# Fitting a minibinder to a basic face of RelE

How do you hold on to a surface crowded with arginine and lysine? These side chains are long, flexible and comfortable in water, so a binder has to offer something in return for the water it displaces. At this site they lie among small nonpolar residues and a tryptophan, which makes the problem one of both charge and shape.

The target is a RelE protein from unclassified Candidatus Peregrinibacteria, possibly a single domain of it: MYKIIILKHAQKEASTLPQKDQKRISVAITSLATDPFRGKQMHGDYKGVWTIRVWPYRIMYRIEKEMVTVIVLRVGHRKDVYR

We start from this helical minibinder of 88 residues: DAYIETAIALFENQYVSPEDLEELLKKKPDTKKTRKKKRELRKLLKEFRKKLRDFKKEGRKDKKKAKKMVKDLQNLQEKIFDLLDELE

Modelled complex:
């Protein structure tokens, strides 16, 4: 199983969401421990970044294979998270 | 198994109930285009609910079958999310 590290910025972003959505985000992040590759790999300016959907939100993360670790970078509304 | 239990929790927590769907749809304009999308969305959610029930019954019995069922559920969920994006 992969270890999950949630960056402080991503924790703050998640904390601004409604409580019901925070739970949905938490469950989705936990799911990355058993299958971090189920997301979509990004390209271009976000090369090496992965994303999963928790409508209407997106979770952006990196997979550090050597460390067997997922690093959650961003949590936000799909309209805002790519800035 | 952690894989199967995690998948159940994921899909259950992202499932949109019929009641929540109708509440969401009341906020959108009732045009010819949106009516078609709403009908398709209701159809996909009904299909998703059935497949999730089947997964909860059969997934723990056969890991190979469970992986295929997760893939099917993920594909349905992507279609549902695409339609929700279009209606937002």
């Amino acid at each position: 199983m992969y270890k999950i590290i949630i960056l402080k910025h991503a924790q703050k972003e998640a904390s601004t969401l409604p409580q019901k959505d925070q739970k949905r985000i938490s469950v989705a992040i936990t799911s990355l421990a058993t299958d971090p590759f189920r997301g979509k790999q990004m390209h271009g300016d976000y090369k090496g970044v992965w994303t999963i959907r928790v409508w209407p939100y997106r979770i952006m993360y990196r997979i550090e294979k050597e460390m067997v670790t997922v690093i959650v970078l961003r949590v936000g509304h799909r309209k805002d998270v790519y800035r | 198994d952690a894989y199967i239990e995690t998948a159940i929790a994921l899909f259950e927590n992202q499932y949109v109930s019929p009641e929540d769907l109708e509440e969401l749809l009341k906020k959108k304009p009732d045009t010819k285009k949106t009516r078609k999308k709403k009908r398709e969305l209701r159809k996909l959610l009904k299909e998703f609910r059935k497949k999730l029930r089947d997964f909860k019954k059969e997934g723990r019995k056969d890991k190979k079958k469970a992986k295929k069922m997760v893939k099917d559920l993920q594909n349905l969920q992507e279609k549902i999310f695409d339609l929700l994006d279009e209606l937002e």

Every structure and binding effect here is predicted by computer, and none has been measured at the bench. In each trial, a script edits the best design so far, which we will call the current lead. Edited residues always belong to the binder.

## Helix 4 and the target's tryptophan

Trial 1 is F81->H + L84->F, and computed binding goes down sharply. In the starting binder, F81 lies against target R53 and W55, while L84, a turn further along helix 4, also touches that tryptophan. The edits make one side chain more polar and the other bulkier. The variant cannot be placed reliably on the target, so we cannot say which contacts suffer.

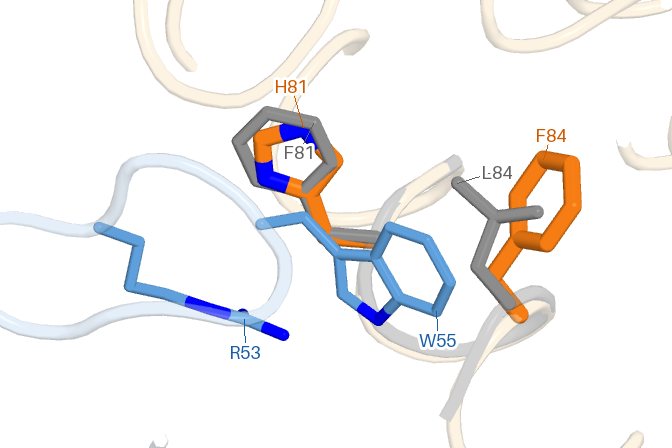
F81->H + L84->F near target R53 and W55, with the variant laid onto the earlier pose, old side chains in gray, new ones in orange and target residues in blue. In every panel, a dashed line is a polar contact in that particular model; only those that persist from model to model count as bonds in the text.

Trial 2, N13->D + F81->W + E88->I, is predicted to diminish binding greatly. Binder N13 normally touches target V27. At the binder's tail, E88 rests on target W55, hydrogen-bonds to H77 and forms a salt bridge with R78. Isoleucine cannot make those polar interactions, but with three edits and no trustworthy pose, that is only one possible cause.

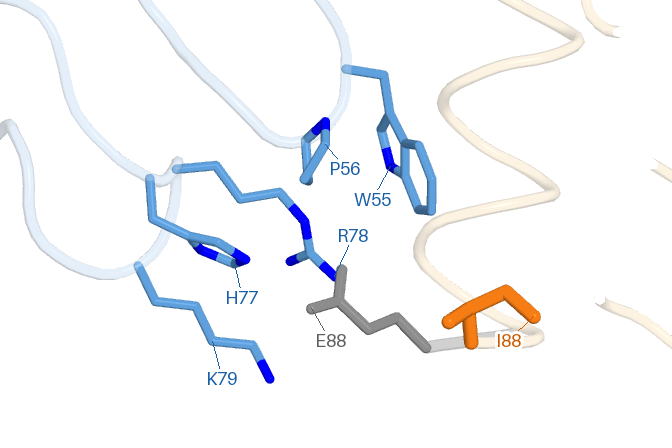
E88->I beside target W55, P56, H77, R78 and K79.

With L84->I alone, in trial 3, computed binding goes down. Isoleucine still touches target W55, yet binder D85 loses its hydrogen bond to that tryptophan and binder E88 stops resting on it. Isoleucine branches closer to the backbone than leucine, and that may unsettle the end of the helix by more than new contacts around helix 1 can repay.

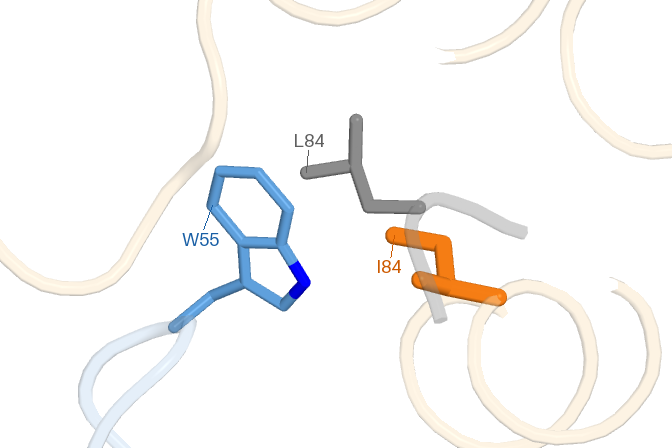
L84->I next to target W55.

Trial 4 combines L10->M + E78->K, and computed binding falls steeply. Binder L10, on helix 1, sits against target A28, S31 and R38, while binder E78 pairs with target K40 and R53. A lysine here would face positive charges, so repulsion is a reasonable suspicion. There is no dependable pose to check, however, and the methionine may also contribute.

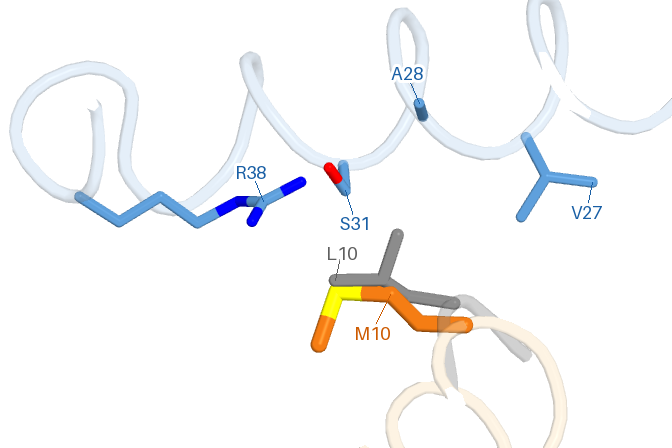
L10->M among target V27, A28, S31 and R38.

In trial 5 we have E78->D, and computed binding goes up. Aspartate carries the same charge on a side chain one carbon shorter. It keeps the salt bridge to target R53 and loses the one to K40, while binder T6 trades contact with target S31 for a hydrogen bond to T34. Perhaps a shorter acid costs less to hold still, though the contacts alone do not explain the gain. D78 is carried forward in the current lead.

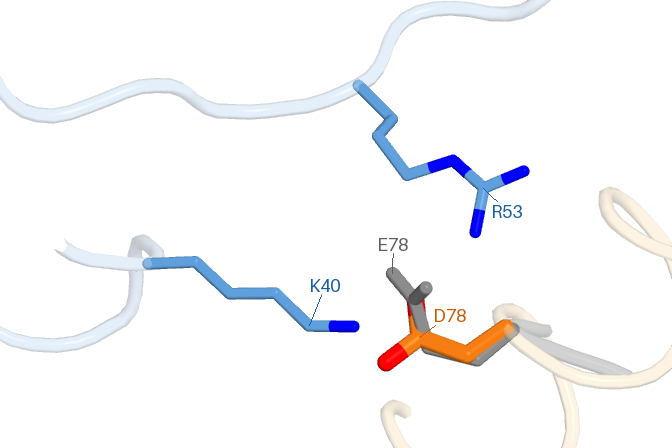
E78->D near target K40 and R53.

Trial 6 takes L84->F by itself, and it is predicted to diminish binding severely. The ring touches target W55, as the leucine does, and binder L21 joins it there. Further away, binder L10 loses target A28 and R38, and binder T6 loses its hydrogen bond to target T34. In these surroundings, the larger ring seems to be accommodated at the expense of helix 1.

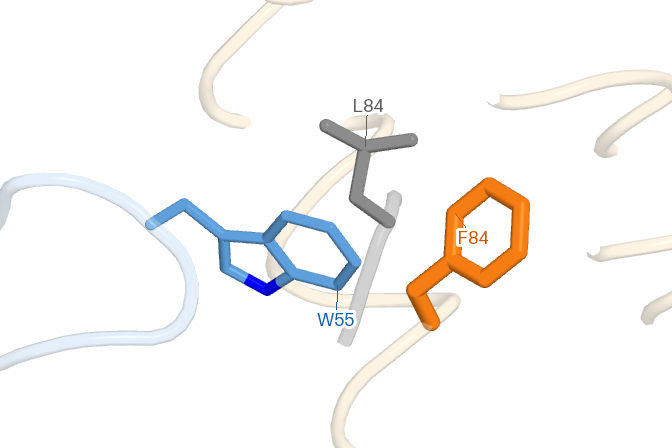
L84->F next to target W55.

Trial 7 does the same for F81->H, and computed binding drops a long way. Histidine lies against the same target residues as phenylalanine, R53 and W55, so the contacts offer no obvious explanation. A plausible reading is that a smaller, more polar ring is a poorer partner for the flat faces of arginine and tryptophan.

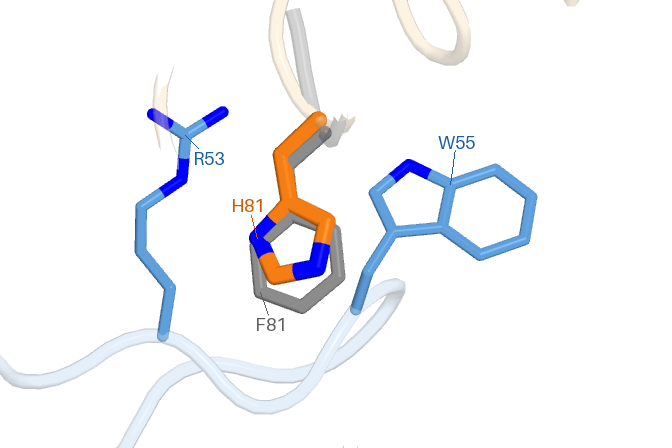
F81->H beside target R53 and W55.

## Helix 1 and the flanks of the site

Trial 8 brings Y3->L + E88->A, with a large fall in computed binding. In the current lead, Y3 touches target D35, and E88 hydrogen-bonds to target H77 while pairing with R78 and K79. The edits remove an aromatic ring from one end of the chain and an acid from the other. Either loss could matter, and the variant's placement is too uncertain to tell us more.

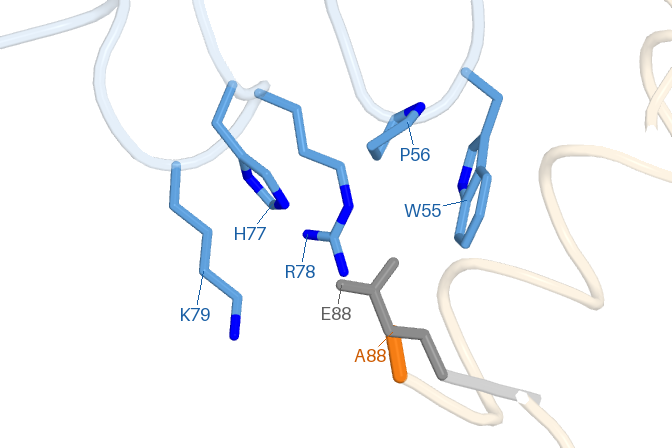
E88->A beside target W55, P56, H77, R78 and K79.

Computed binding also goes far down in trial 9, L10->D + L84->V. Aspartate puts a charge where binder L10 covers target A28, and burying a charge is generally costly. Valine offers target W55 less surface than leucine does. Both are chemical inferences, since no reliable pose emerges.

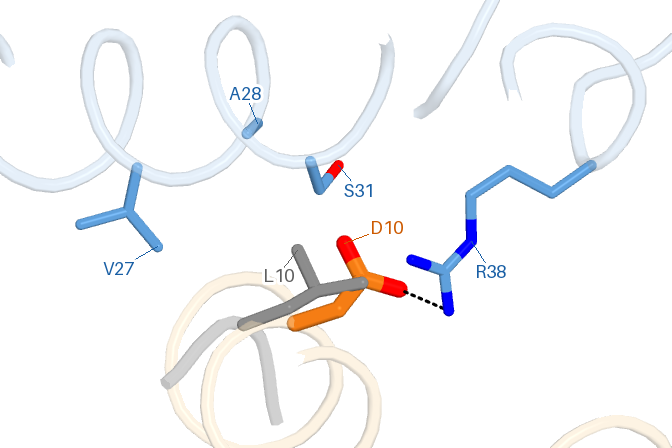
L10->D among target V27, A28, S31 and R38.

Trial 10, A9->G + N13->M + Q14->S, is predicted to diminish binding. Binder position 9 only grazes target V27 before and after, and position 14 stays on target V54. The methionine reaches beyond V27 to target K23 and R24, so its footprint actually grows. Binder L10 loses target R38, though, and glycine tends to loosen a helix. We cannot separate these effects.

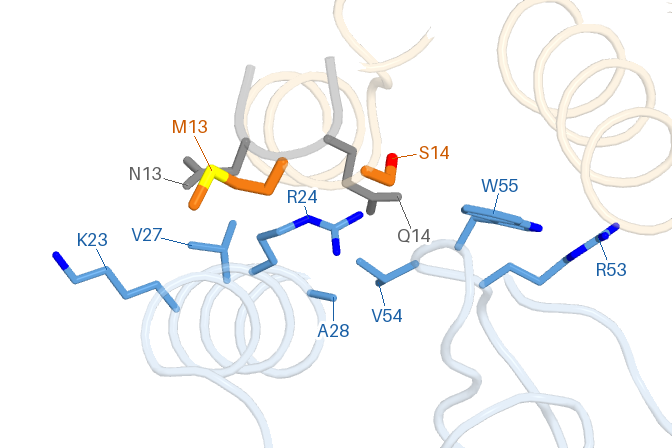
N13->M + Q14->S with target K23, R24, V27, A28, R53, V54 and W55.

For trial 11 the edits are Y3->F + L84->A, and computed binding goes down heavily. Without its hydroxyl, binder residue 3 no longer stays on target D35. Alanine still reaches target W55, but with only a methyl group, and binder Q14 comes away from target V54. Thinner contact at either edited position could be responsible.

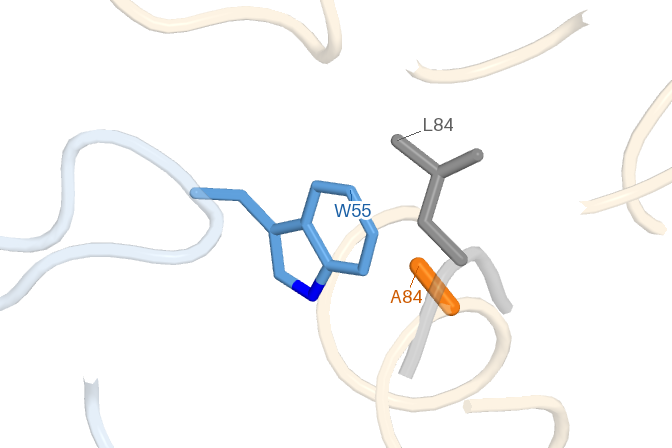
L84->A next to target W55.

Trial 12 is the single edit N13->S, which lowers computed binding. Serine keeps the contact with target V27 and adds target R24, including a hydrogen bond from the binder's backbone. The contacts do not account for the decline, and they remind us that a busier interface need not be a better one.

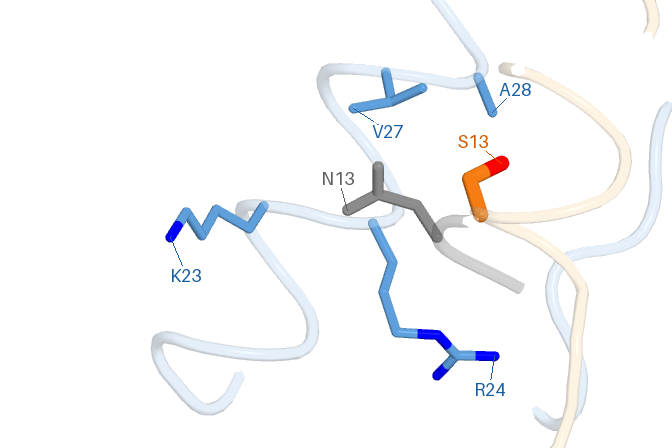
N13->S near target K23, R24, V27 and A28.

Q74->R, in trial 13, is predicted to diminish binding by a wide margin. On helix 4, binder Q74 hydrogen-bonds to both the backbone and the side chain of target R38. Arginine gives up those bonds and finds a salt bridge with target D35, but in doing so brings its positive charge close to R38. The lost bonds and the repulsion probably outweigh the new pairing.

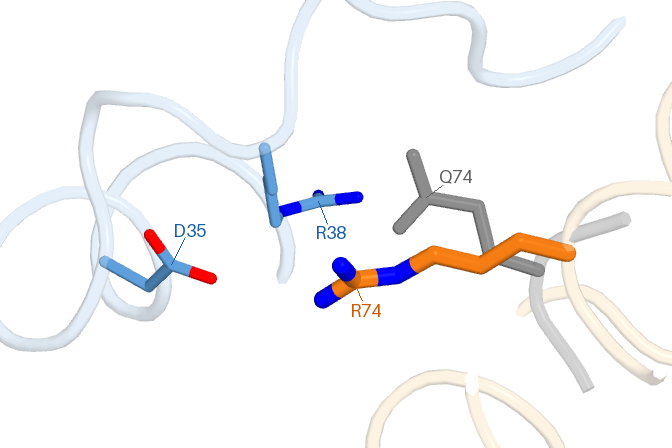
Q74->R beside target D35 and R38.

In trial 14, E88->K sends computed binding down. The binder's terminal glutamate engages target H77, R78 and K79, whereas lysine merely brushes target W55, P56 and H77. With the salt bridges gone, the simplest interpretation is that this basic patch prefers an acid.

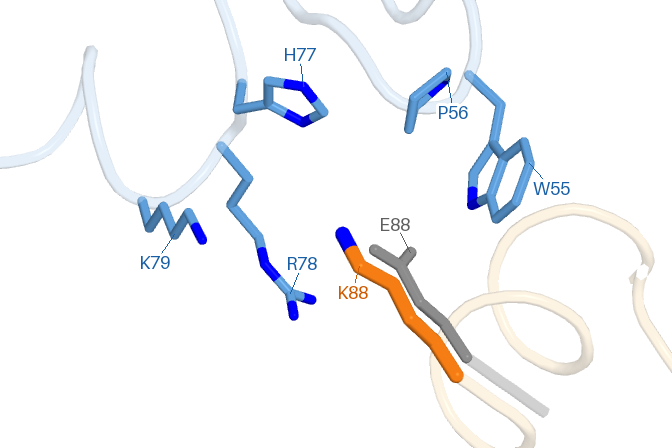
E88->K beside target W55, P56, H77, R78 and K79.

## The first two helices and the loop between them

Trial 15 pairs A7->S + V16->P and is predicted to boost binding. Neither original residue has a lasting contact with the target. Now the serine on helix 1 hydrogen-bonds to target R38, and the proline in the loop rests on target W55. Proline also restricts the backbone, which may steady that loop. Some contacts lapse, including the salt bridge from binder D78 to target R53. Neither edit can take the credit alone, and both join D78 in the current lead.

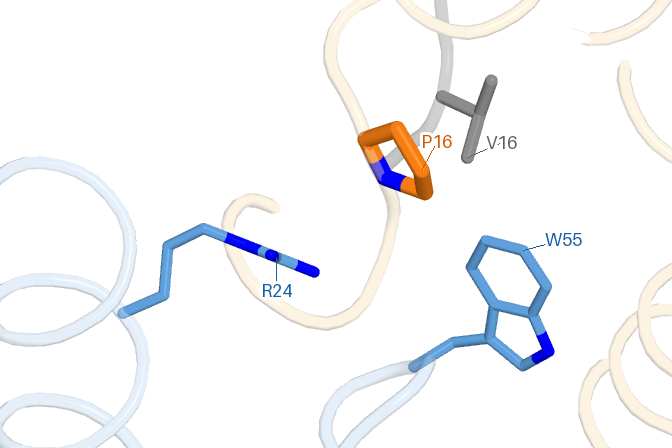
V16->P near target R24 and W55, with the old binder laid onto the new pose.

With Q14->V + Q74->Y + L84->V, trial 16 sees computed binding go sharply down. In the current lead, Q14 hydrogen-bonds to the target's backbone at R53 and W55. Valine exchanges those bonds for packing against target R24, V27, A28 and V54, while binder N13 loses its hold on target R24 and V27. Binder Y74 touches target R38 without glutamine's hydrogen bond, and binder V84 stays on target W55. Trading directional bonds for packing may be the trouble, though the smaller residue at 84 is also a suspect.

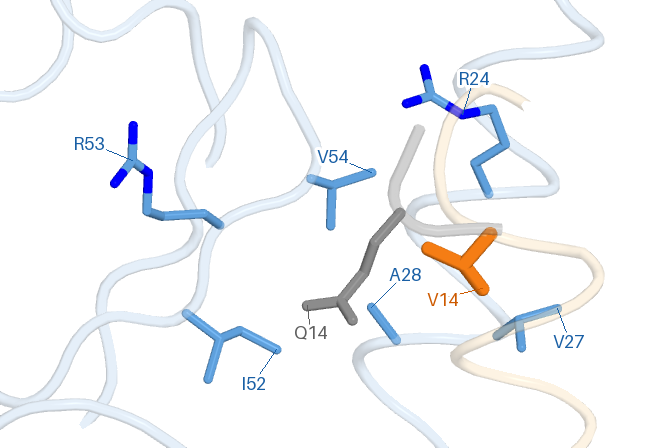
Q14->V among target R24, V27, A28, I52, R53 and V54.

Trial 17 is Y3->R, and computed binding decreases. The tyrosine lies against target D35 and R38, whereas arginine forms a salt bridge with D35 and leaves R38. Binder T6 also loses its hydrogen bond to target R38. As at binder position 74, reaching for the target's acid with an arginine appears to cost more than it earns.

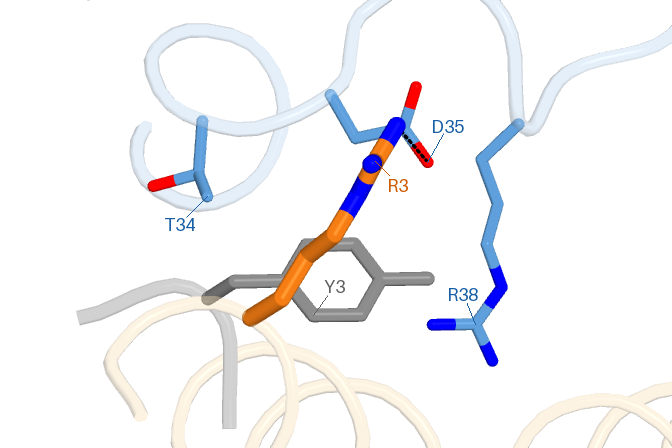
Y3->R near target T34, D35 and R38.

Trial 18 combines L24->F + R49->Y + L84->F, and computed binding goes up a great deal. The new phenylalanines, on helices 2 and 4, both touch target W55, as the leucines do. Binder position 49, on helix 3, has no stable target contact before or after. Binder F81 leaves the tryptophan, and binder D85 gains a salt bridge with target R58.

Recall that L84->F alone is strongly unfavorable in trial 6. Here it has different company, including P16 and F24, and these rings may fit around the tryptophan better as a group. That remains an inference, and an indirect effect of Y49 cannot be excluded. All three edits are kept.

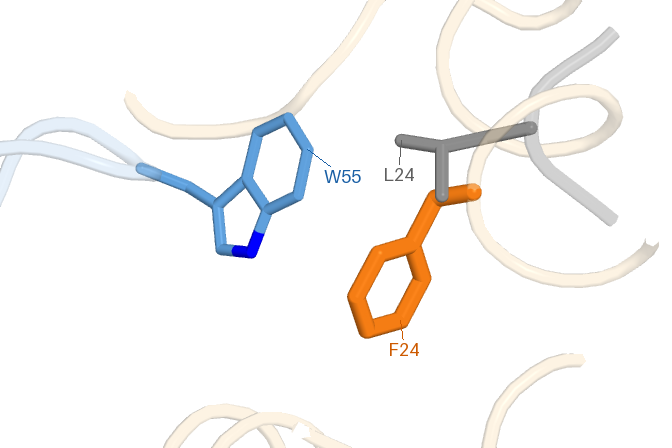
L24->F next to target W55.

## The interface as a whole

The best design overall is the one from trial 18: DAYIETSIALFENQYPSPEDLEEFLKKKPDTKKTRKKKRELRKLLKEFYKKLRDFKKEGRKDKKKAKKMVKDLQNLQDKIFDLFDELE

It carries A7->S + V16->P + L24->F + R49->Y + E78->D + L84->F, and its computed binding is far above that of the starting design.

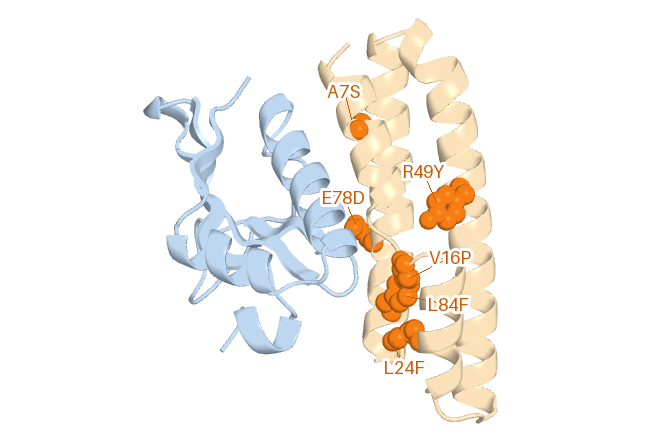
The whole final complex, with the target in pale blue, the binder in pale orange and side chains that differ from the start as orange spheres.

So what does this target want from a binder? Around target W55, the predictions favor nonpolar rings, supplied here by binder P16, F24 and F84, with F81 lying on target R53 next door. These positions are best judged together, since phenylalanine at 84 succeeds only in combination. Histidine at 81 and isoleucine at 84 each diminish predicted binding, and no variant with a smaller residue at 84 improves it.

Along the basic stretch, the predictions favor acids. In the final model, binder D78 pairs with target K40, binder D85 with target R53 and R58, and binder E88 with target R78. Aspartate is preferred to glutamate at 78. Added positive charge at the interface is the thing to avoid, even where it can reach target D35.

On helix 1 and the following loop, the favored design mixes packing with neutral hydrogen-bonding groups. Binder Y3 covers target D35 and R38, and binder L10 sits on target A28, S31 and I52. The small hydroxyl residues T6 and S7 bond to target R38, binder N13 meets target R24 and V27, and binder Q14 bonds to the backbone of the target's strand. The predictions favor keeping these amides, along with binder Q74, over every replacement tried, including those that touch more of the target.